A binder for this site has to cover exposed hydrophobic side chains while accommodating the positively charged arginines around them. Nonpolar groups gain from leaving water, whereas charged groups pay for it unless they find a partner. The target is a mycothiol-dependent maleylpyruvate isomerase metal-binding domain-containing protein from Micromonosporaceae, and the sequence shown may be just one domain of it.

Target sequence: MAGPDRWSVANTALRAAADRFTGMVATALSPTVKVTADWTLADTVAHVVSIAVLYVSRMEGTEVAIRVPGLEDMLAVTNVDTVADVNDHVLAHFTERDPRVLLSQLDTAVAHLLATTADPRSTVSWLGNARVTVGGLFAHLTNELLVHGWDIARALRRPWPMPDEHAALYWELFMFDMLRDSYGVLLNTALPMPRHHVSVQFRSRFTPTTTLTLGDRRVWIAPPDDPFDVRVRFRPARFNLMMFGRIGIAQAVLRRDVVIGGPRPWRLPAFLRVVHMPNGRLAPAPGRPRA

Starting minibinder, 92 residues: MSLRTFLKLKVKKLEKKIKKVSKKLKNPEKYTDEQYEAFLDEYEELRDMYFYFKTAYDVVVAIENGDLDDDFDFDILFVFFDFDDLDWDLDL

Structure prediction before any mutation:
Amino acid sequence: MAGPDRWSVANTALRAAADRFTGMVATALSPTVKVTADWTLADTVAHVVSIAVLYVSRMEGTEVAIRVPGLEDMLAVTNVDTVADVNDHVLAHFTERDPRVLLSQLDTAVAHLLATTADPRSTVSWLGNARVTVGGLFAHLTNELLVHGWDIARALRRPWPMPDEHAALYWELFMFDMLRDSYGVLLNTALPMPRHHVSVQFRSRFTPTTTLTLGDRRVWIAPPDDPFDVRVRFRPARFNLMMFGRIGIAQAVLRRDVVIGGPRPWRLPAFLRVVHMPNGRLAPAPGRPRA
Amino acid sequence: MSLRTFLKLKVKKLEKKIKKVSKKLKNPEKYTDEQYEAFLDEYEELRDMYFYFKTAYDVVVAIENGDLDDDFDFDILFVFFDFDDLDWDLDL
Repeated sequence: MAGPDRWSVANTALRAAADRFTGMVATALSPTVKVTADWTLADTVAHVVSIAVLYVSRMEGTEVAIRVPGLEDMLAVTNVDTVADVNDHVLAHFTERDPRVLLSQLDTAVAHLLATTADPRSTVSWLGNARVTVGGLFAHLTNELLVHGWDIARALRRPWPMPDEHAALYWELFMFDMLRDSYGVLLNTALPMPRHHVSVQFRSRFTPTTTLTLGDRRVWIAPPDDPFDVRVRFRPARFNLMMFGRIGIAQAVLRRDVVIGGPRPWRLPAFLRVVHMPNGRLAPAPGRPRA
Repeated sequence: MSLRTFLKLKVKKLEKKIKKVSKKLKNPEKYTDEQYEAFLDEYEELRDMYFYFKTAYDVVVAIENGDLDDDFDFDILFVFFDFDDLDWDLDL
């Protein structure tokens, strides 16, 4: 749960990521250049805008500021394996692609978010029946800006700073917090479950050490002193790029961006098969990733 | 001893242990339900350990040969490079 200091960092991170994202996009010469396998630069910006306006809607309880037929019904039934279909549907119906218009919409949405007086610990609905805090929405949008900014920067051959402290907010304020009570509704329950509980301790310089336990078709945060099977130490920015398929797992491990330890590290694949990011399992090595 | 040799020997040992427990699983009438469930638990653990060490071995070989393939499924790779914390006293 976000404290006052962590909320201040979340606000700073969102503002900084948005400013860097918009500054880079404003200087791009070709909005039709591909930045992922499926998306142009303009498509990618439109996607980020759609997320930002959705989060304004969630926070304020208002209708989403873009017209997408059936969006709320699709969001209500989505899980981690089907969210890509929602994104495609959104981009099929949200057709604005002029970068100047898109950046104006993004600036307006981010300004709305940053001006909020909402309690950062209050919760709103996210995908499916998952509940997330307002602080978590900020952290998630920050991560969208950082990861999709990386896609654009790579295509434009531009530097793209991803501060580890800002990238870490995704885990601290969004993923670990949501996993505590509600992420289980997003699990693909058709996947094989391990015969044992599997506990994975996540450690980074910028996140609280957190142990997640998978068992009985659920995920929860284990008590701090509980034993664990696997330890994952990670550098947040590189870990986020890896988990969203932008850099290869082999590369990340060899560079020690991710270090796996613990008494029973062989239990990690069973955990990750069930508890994974949208777009399925951990992505293949770097190339043109899907958004 | 080299990492490659260590992993190769570990894989060989796990193959033998998996063979032994698989033979027990093929004869359920010789065991109580409780004993049989214990063999299933042991089999699952040995299978996961085998996959871990076999994949680690294959990655080390691929790196030494310059053949690392980006399409290879490396879900278990998260665990290959910090052996200091391993639970070495598992009786497997």

Every structure and outcome here comes from a model's prediction, not from an experiment. Each variant is compared with the parent sequence, meaning the best design up to that point.

## Variant 1: Y52I

The Y52I variant is dropped, as it is predicted to bind far worse than the parent sequence. Binder Y52, on helix 2, rests against target P265 and W266. With isoleucine there, the model cannot place the binder reliably. Isoleucine is hydrophobic but short and branched, so it probably cannot replace the flat face that tyrosine offers to proline and tryptophan rings.

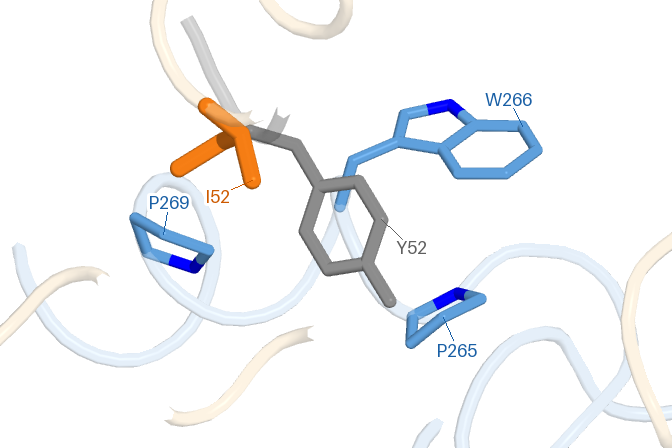
Y52I, with the old side chain in gray, the new one in orange, and target P265, W266 and P269 in blue. These views use one predicted model apiece and draw its polar contacts as dashes; only those that persist from model to model count as bonds in the text.

## Variant 2: Y52E

Against the parent sequence, Y52E comes out far worse in predicted binding. The ring that met target P265 and W266 is gone again, and no dependable pose emerges. A carboxylate is costly to take out of water and likely a poor partner for these largely nonpolar surfaces.

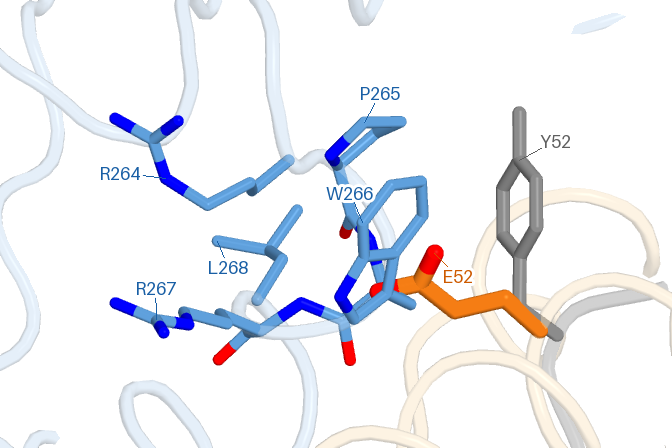
Y52E laid onto the parent's pose, with target residues R264 through L268.

## Variant 3: E45Y

Per the model, binding after E45Y falls sharply. In the parent sequence, E45 on helix 2 forms a hydrogen bond with target W266 and a salt bridge, a close pairing of opposite charges, with target R267. The variant has no trustworthy pose. Tyrosine can form hydrogen bonds, so the missing charge or the extra bulk is the likelier problem.

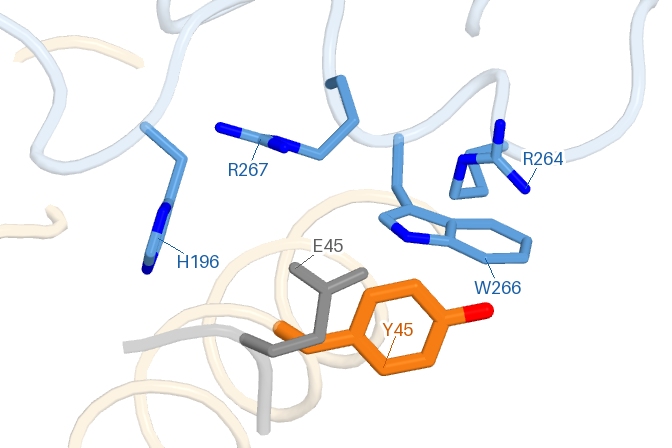
E45Y with target H196, R264, W266 and R267.

## Variant 4: M49F

The M49F variant is discarded, with much weaker predicted binding. Binder M49, also on helix 2, lies against target W266, and the change leaves the binder's placement uncertain. An aromatic ring might seem a natural partner for tryptophan, but flexible methionine may fit a space that rigid phenylalanine cannot.

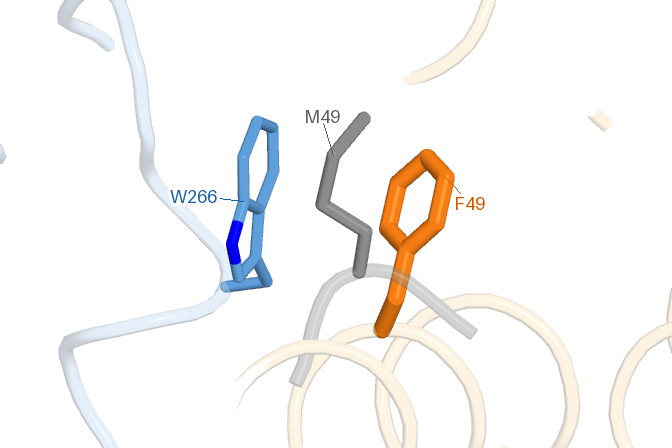
M49F beside target W266.

## Variant 5: E45R

Compared with the parent sequence, E45R is computed to bind far worse. It reverses the charge of the residue that engaged target W266 and R267, and the model settles on no clear arrangement. Repulsion from R267 is plausible, although the loss of the carboxylate would explain both this result and E45Y.

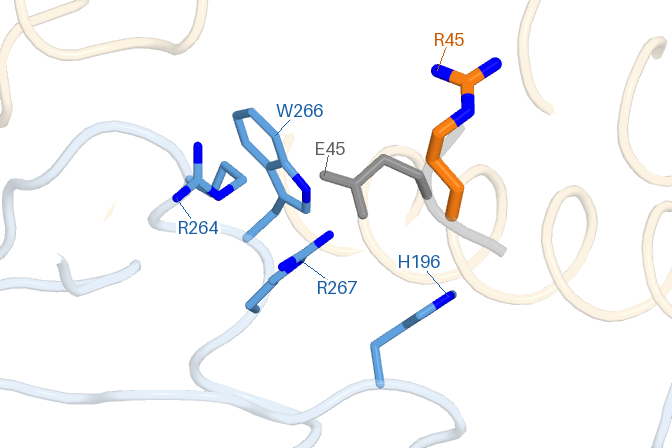
E45R near target H196, R264, W266 and R267.

## Variant 6: V79W

Modelled binding after V79W moves neither up nor down appreciably, so the parent sequence stays. Neither side chain at this helix 3 position makes a lasting target contact. The pose shifts, and binder F78 loses its packing against target I260, L268 and L272. The contacts do not explain why that loss costs so little.

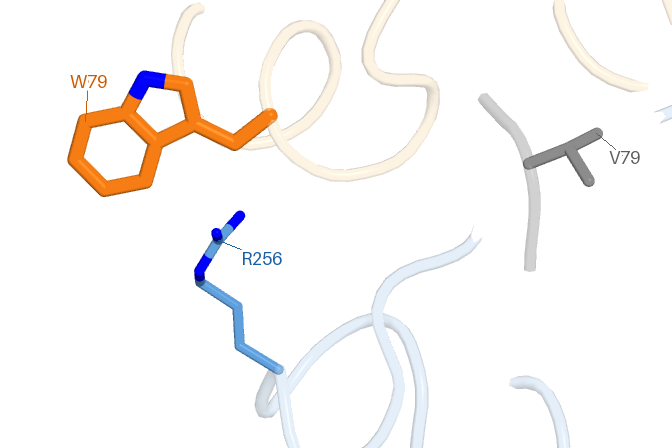
V79W with target R256, the old binder laid onto the new pose.

## Variant 7: E37Q/E45R

The E37Q/E45R variant is set aside, since it is predicted to bind far worse. Both changes remove helix 2 carboxylates: E37 paired with target R195, and E45 with target R267. No reliable pose results. E45R was already very damaging alone, so this says little about E37Q.

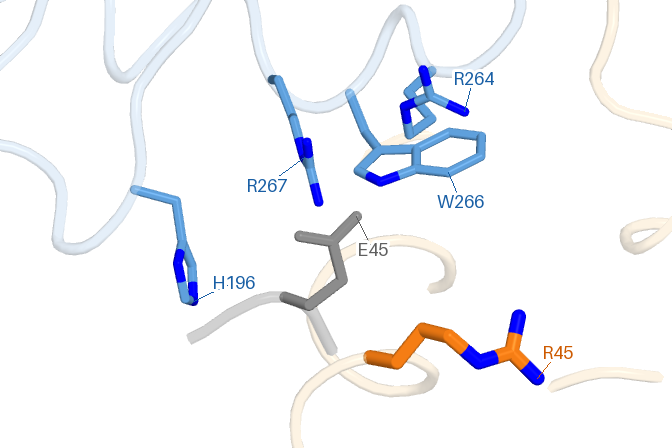
The E45R change of this pair, with target H196, R264, W266 and R267.

## Variant 8: M49S/D75V

Set against the parent sequence, M49S/D75V gives much poorer predicted binding. Binder M49 covered part of target W266, while D75 on helix 3 only grazed target I249 and L282. The variant cannot be positioned with confidence. Serine may be too small and polar to stand in for methionine, but the effects of the two changes cannot be separated.

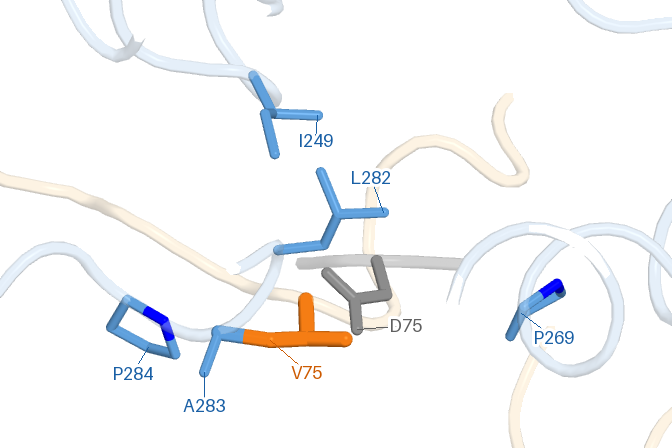
D75V with target I249, P269, L282, A283 and P284.

## Variant 9: E45Q/L77S

Per the model, binding after E45Q/L77S drops steeply, and the pose is again unresolved. Glutamine keeps roughly the shape of binder E45 but cannot form its salt bridge with target R267. On helix 3, serine replaces the leucine that touched target A250. The result fits a need for negative charge at position 45, though L77S may also contribute.

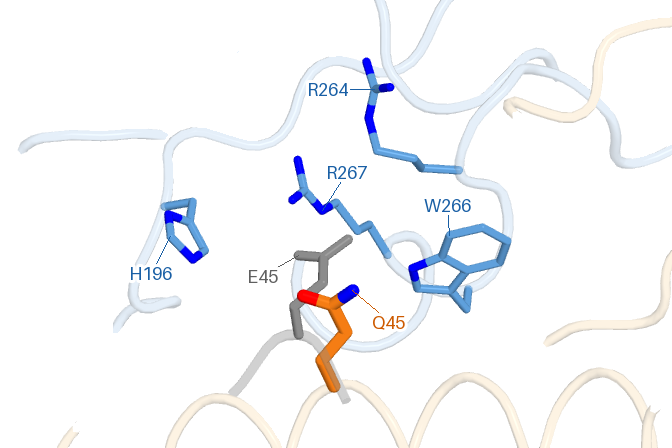
E45Q with target H196, R264, W266 and R267.

## Variant 10: D48S

The D48S variant brings no real gain or loss in predicted binding and is not carried forward. At this helix 2 position, both aspartate and serine sit against target W266. The charge appears dispensable here, perhaps because D48 has no salt bridge to the target in this pose.

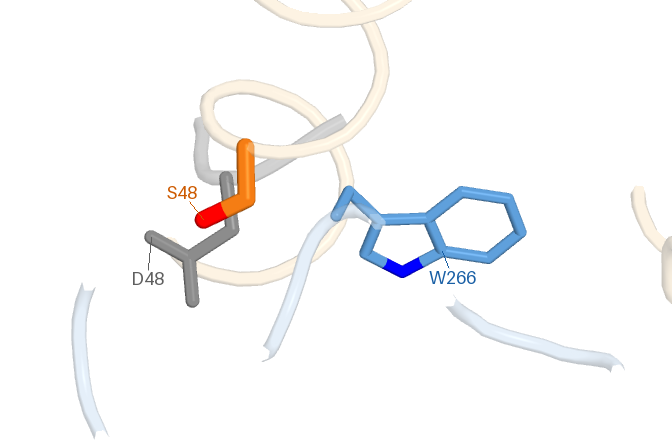
D48S beside target W266.

## Variant 11: D70S/D85E

Relative to the parent sequence, D70S/D85E is predicted to bind better, and it becomes the new parent. Both positions lie in binder loops, and position 70 has no stable target contact before or after. E85 keeps the salt bridge with target R231 and the packing against G262, and adds a hydrogen bond to the G262 backbone. Glutamate's extra methylene plausibly supplies the reach, but neither change is tested alone.

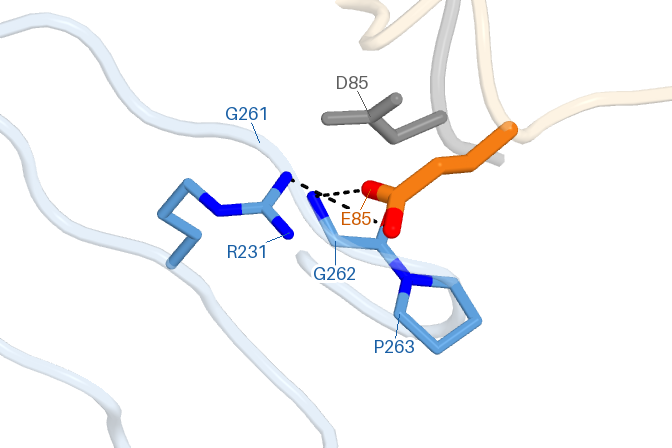
D85E with target R231, G261, G262 and P263.

## Variant 12: Y52H/F78Y

Computed binding after Y52H/F78Y moves downward, and neither change is kept. Binder H52 still meets target P265 and W266, and binder E45 gains packing against W266. On helix 3, F78 no longer holds a steady target contact in the current parent, nor does Y78 in the variant. Histidine's smaller, more polar ring may cover the surface less well than tyrosine, though a cost from F78Y cannot be excluded.

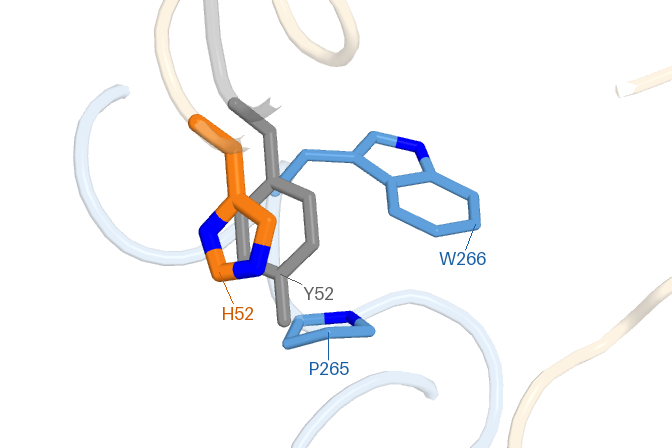
Y52H against target P265 and W266.

## Variant 13: F51D/L86I

The F51D/L86I variant is a keeper: it is predicted to bind better and becomes the parent sequence. Position 51 on helix 2 makes no persistent target contact with either residue. In the binder's loop, L86 only brushed target P263, whereas I86 rests against P265 and W266.

The pose also shifts. Binder E45 gains packing with target W266 while D48 loses it, and target R195 loses both its contact with binder L40 and its backbone hydrogen bond with binder E44. Closer nonpolar packing around P265 and W266 may outweigh these losses, but the gain belongs to the pair of changes.

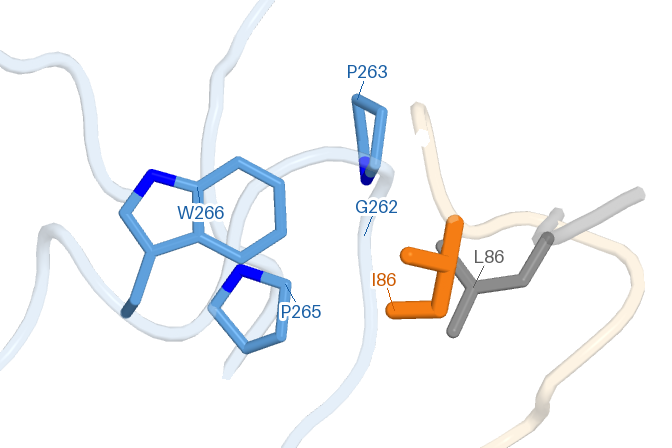
L86I with target G262, P263, P265 and W266.

## Variant 14: F81T

Against the parent sequence, F81T comes out better in predicted binding and is kept. Binder F81, in a loop, made only glancing contact with target I260, while the smaller threonine nestles against I260 and P265. As the pose shifts, binder Y52 reaches target P269, binder F74 reaches L272, and binder I76 reaches A250, although binder I86 loses W266. Removing a bulky, poorly engaged ring may let the surrounding surfaces fit more closely.

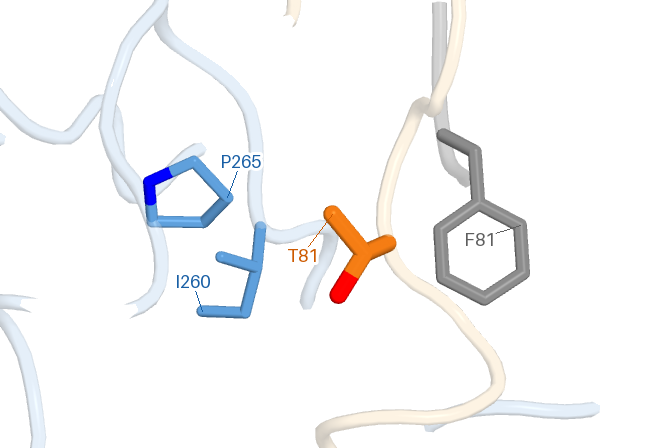
F81T with target I260 and P265.

## What this target wants

The best design carries F51D/D70S/F81T/D85E/L86I. It is predicted to bind far better than the starting design, and its interface is modelled with confidence.

Final sequence: MSLRTFLKLKVKKLEKKIKKVSKKLKNPEKYTDEQYEAFLDEYEELRDMYDYFKTAYDVVVAIENGDLDSDFDFDILFVFTDFDEIDWDLDL

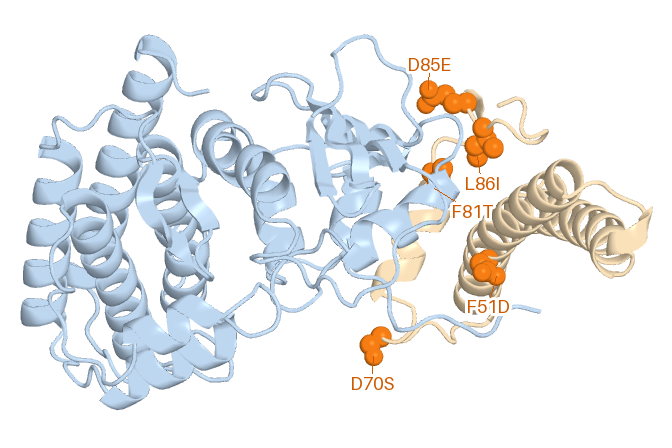
The final complex, with the target in pale blue, the binder in pale orange, and side chains that differ from the start as orange spheres.

The predictions favor a binder whose helix 2 surrounds target W266. The clearest evidence, from single changes, supports glutamate at binder position 45 to engage W266 and R267, flexible methionine at 49, and tyrosine at 52 to cover P265 and W266.

In the binder's loop, they favor compact threonine at 81 against target I260 and P265. Glutamate at 85, reaching target R231 and the G262 backbone, and isoleucine at 86, against P265, also look suitable, although each arrives with a second change. The final model adds nonpolar contacts from binder F74, I76, L77, F78 and F80, and salt bridges from binder E44 and D48 to target R290, D75 to R288, and D87 to R264. The individual value of these contacts is not established.

The predictions argue against removing or reversing the charge at 45, putting a rigid ring at 49, giving up the aromatic ring at 52, or keeping bulky phenylalanine at 81. Overall, they favor closely fitted side chains over the target's nonpolar surface, with carboxylates placed within reach of its arginines.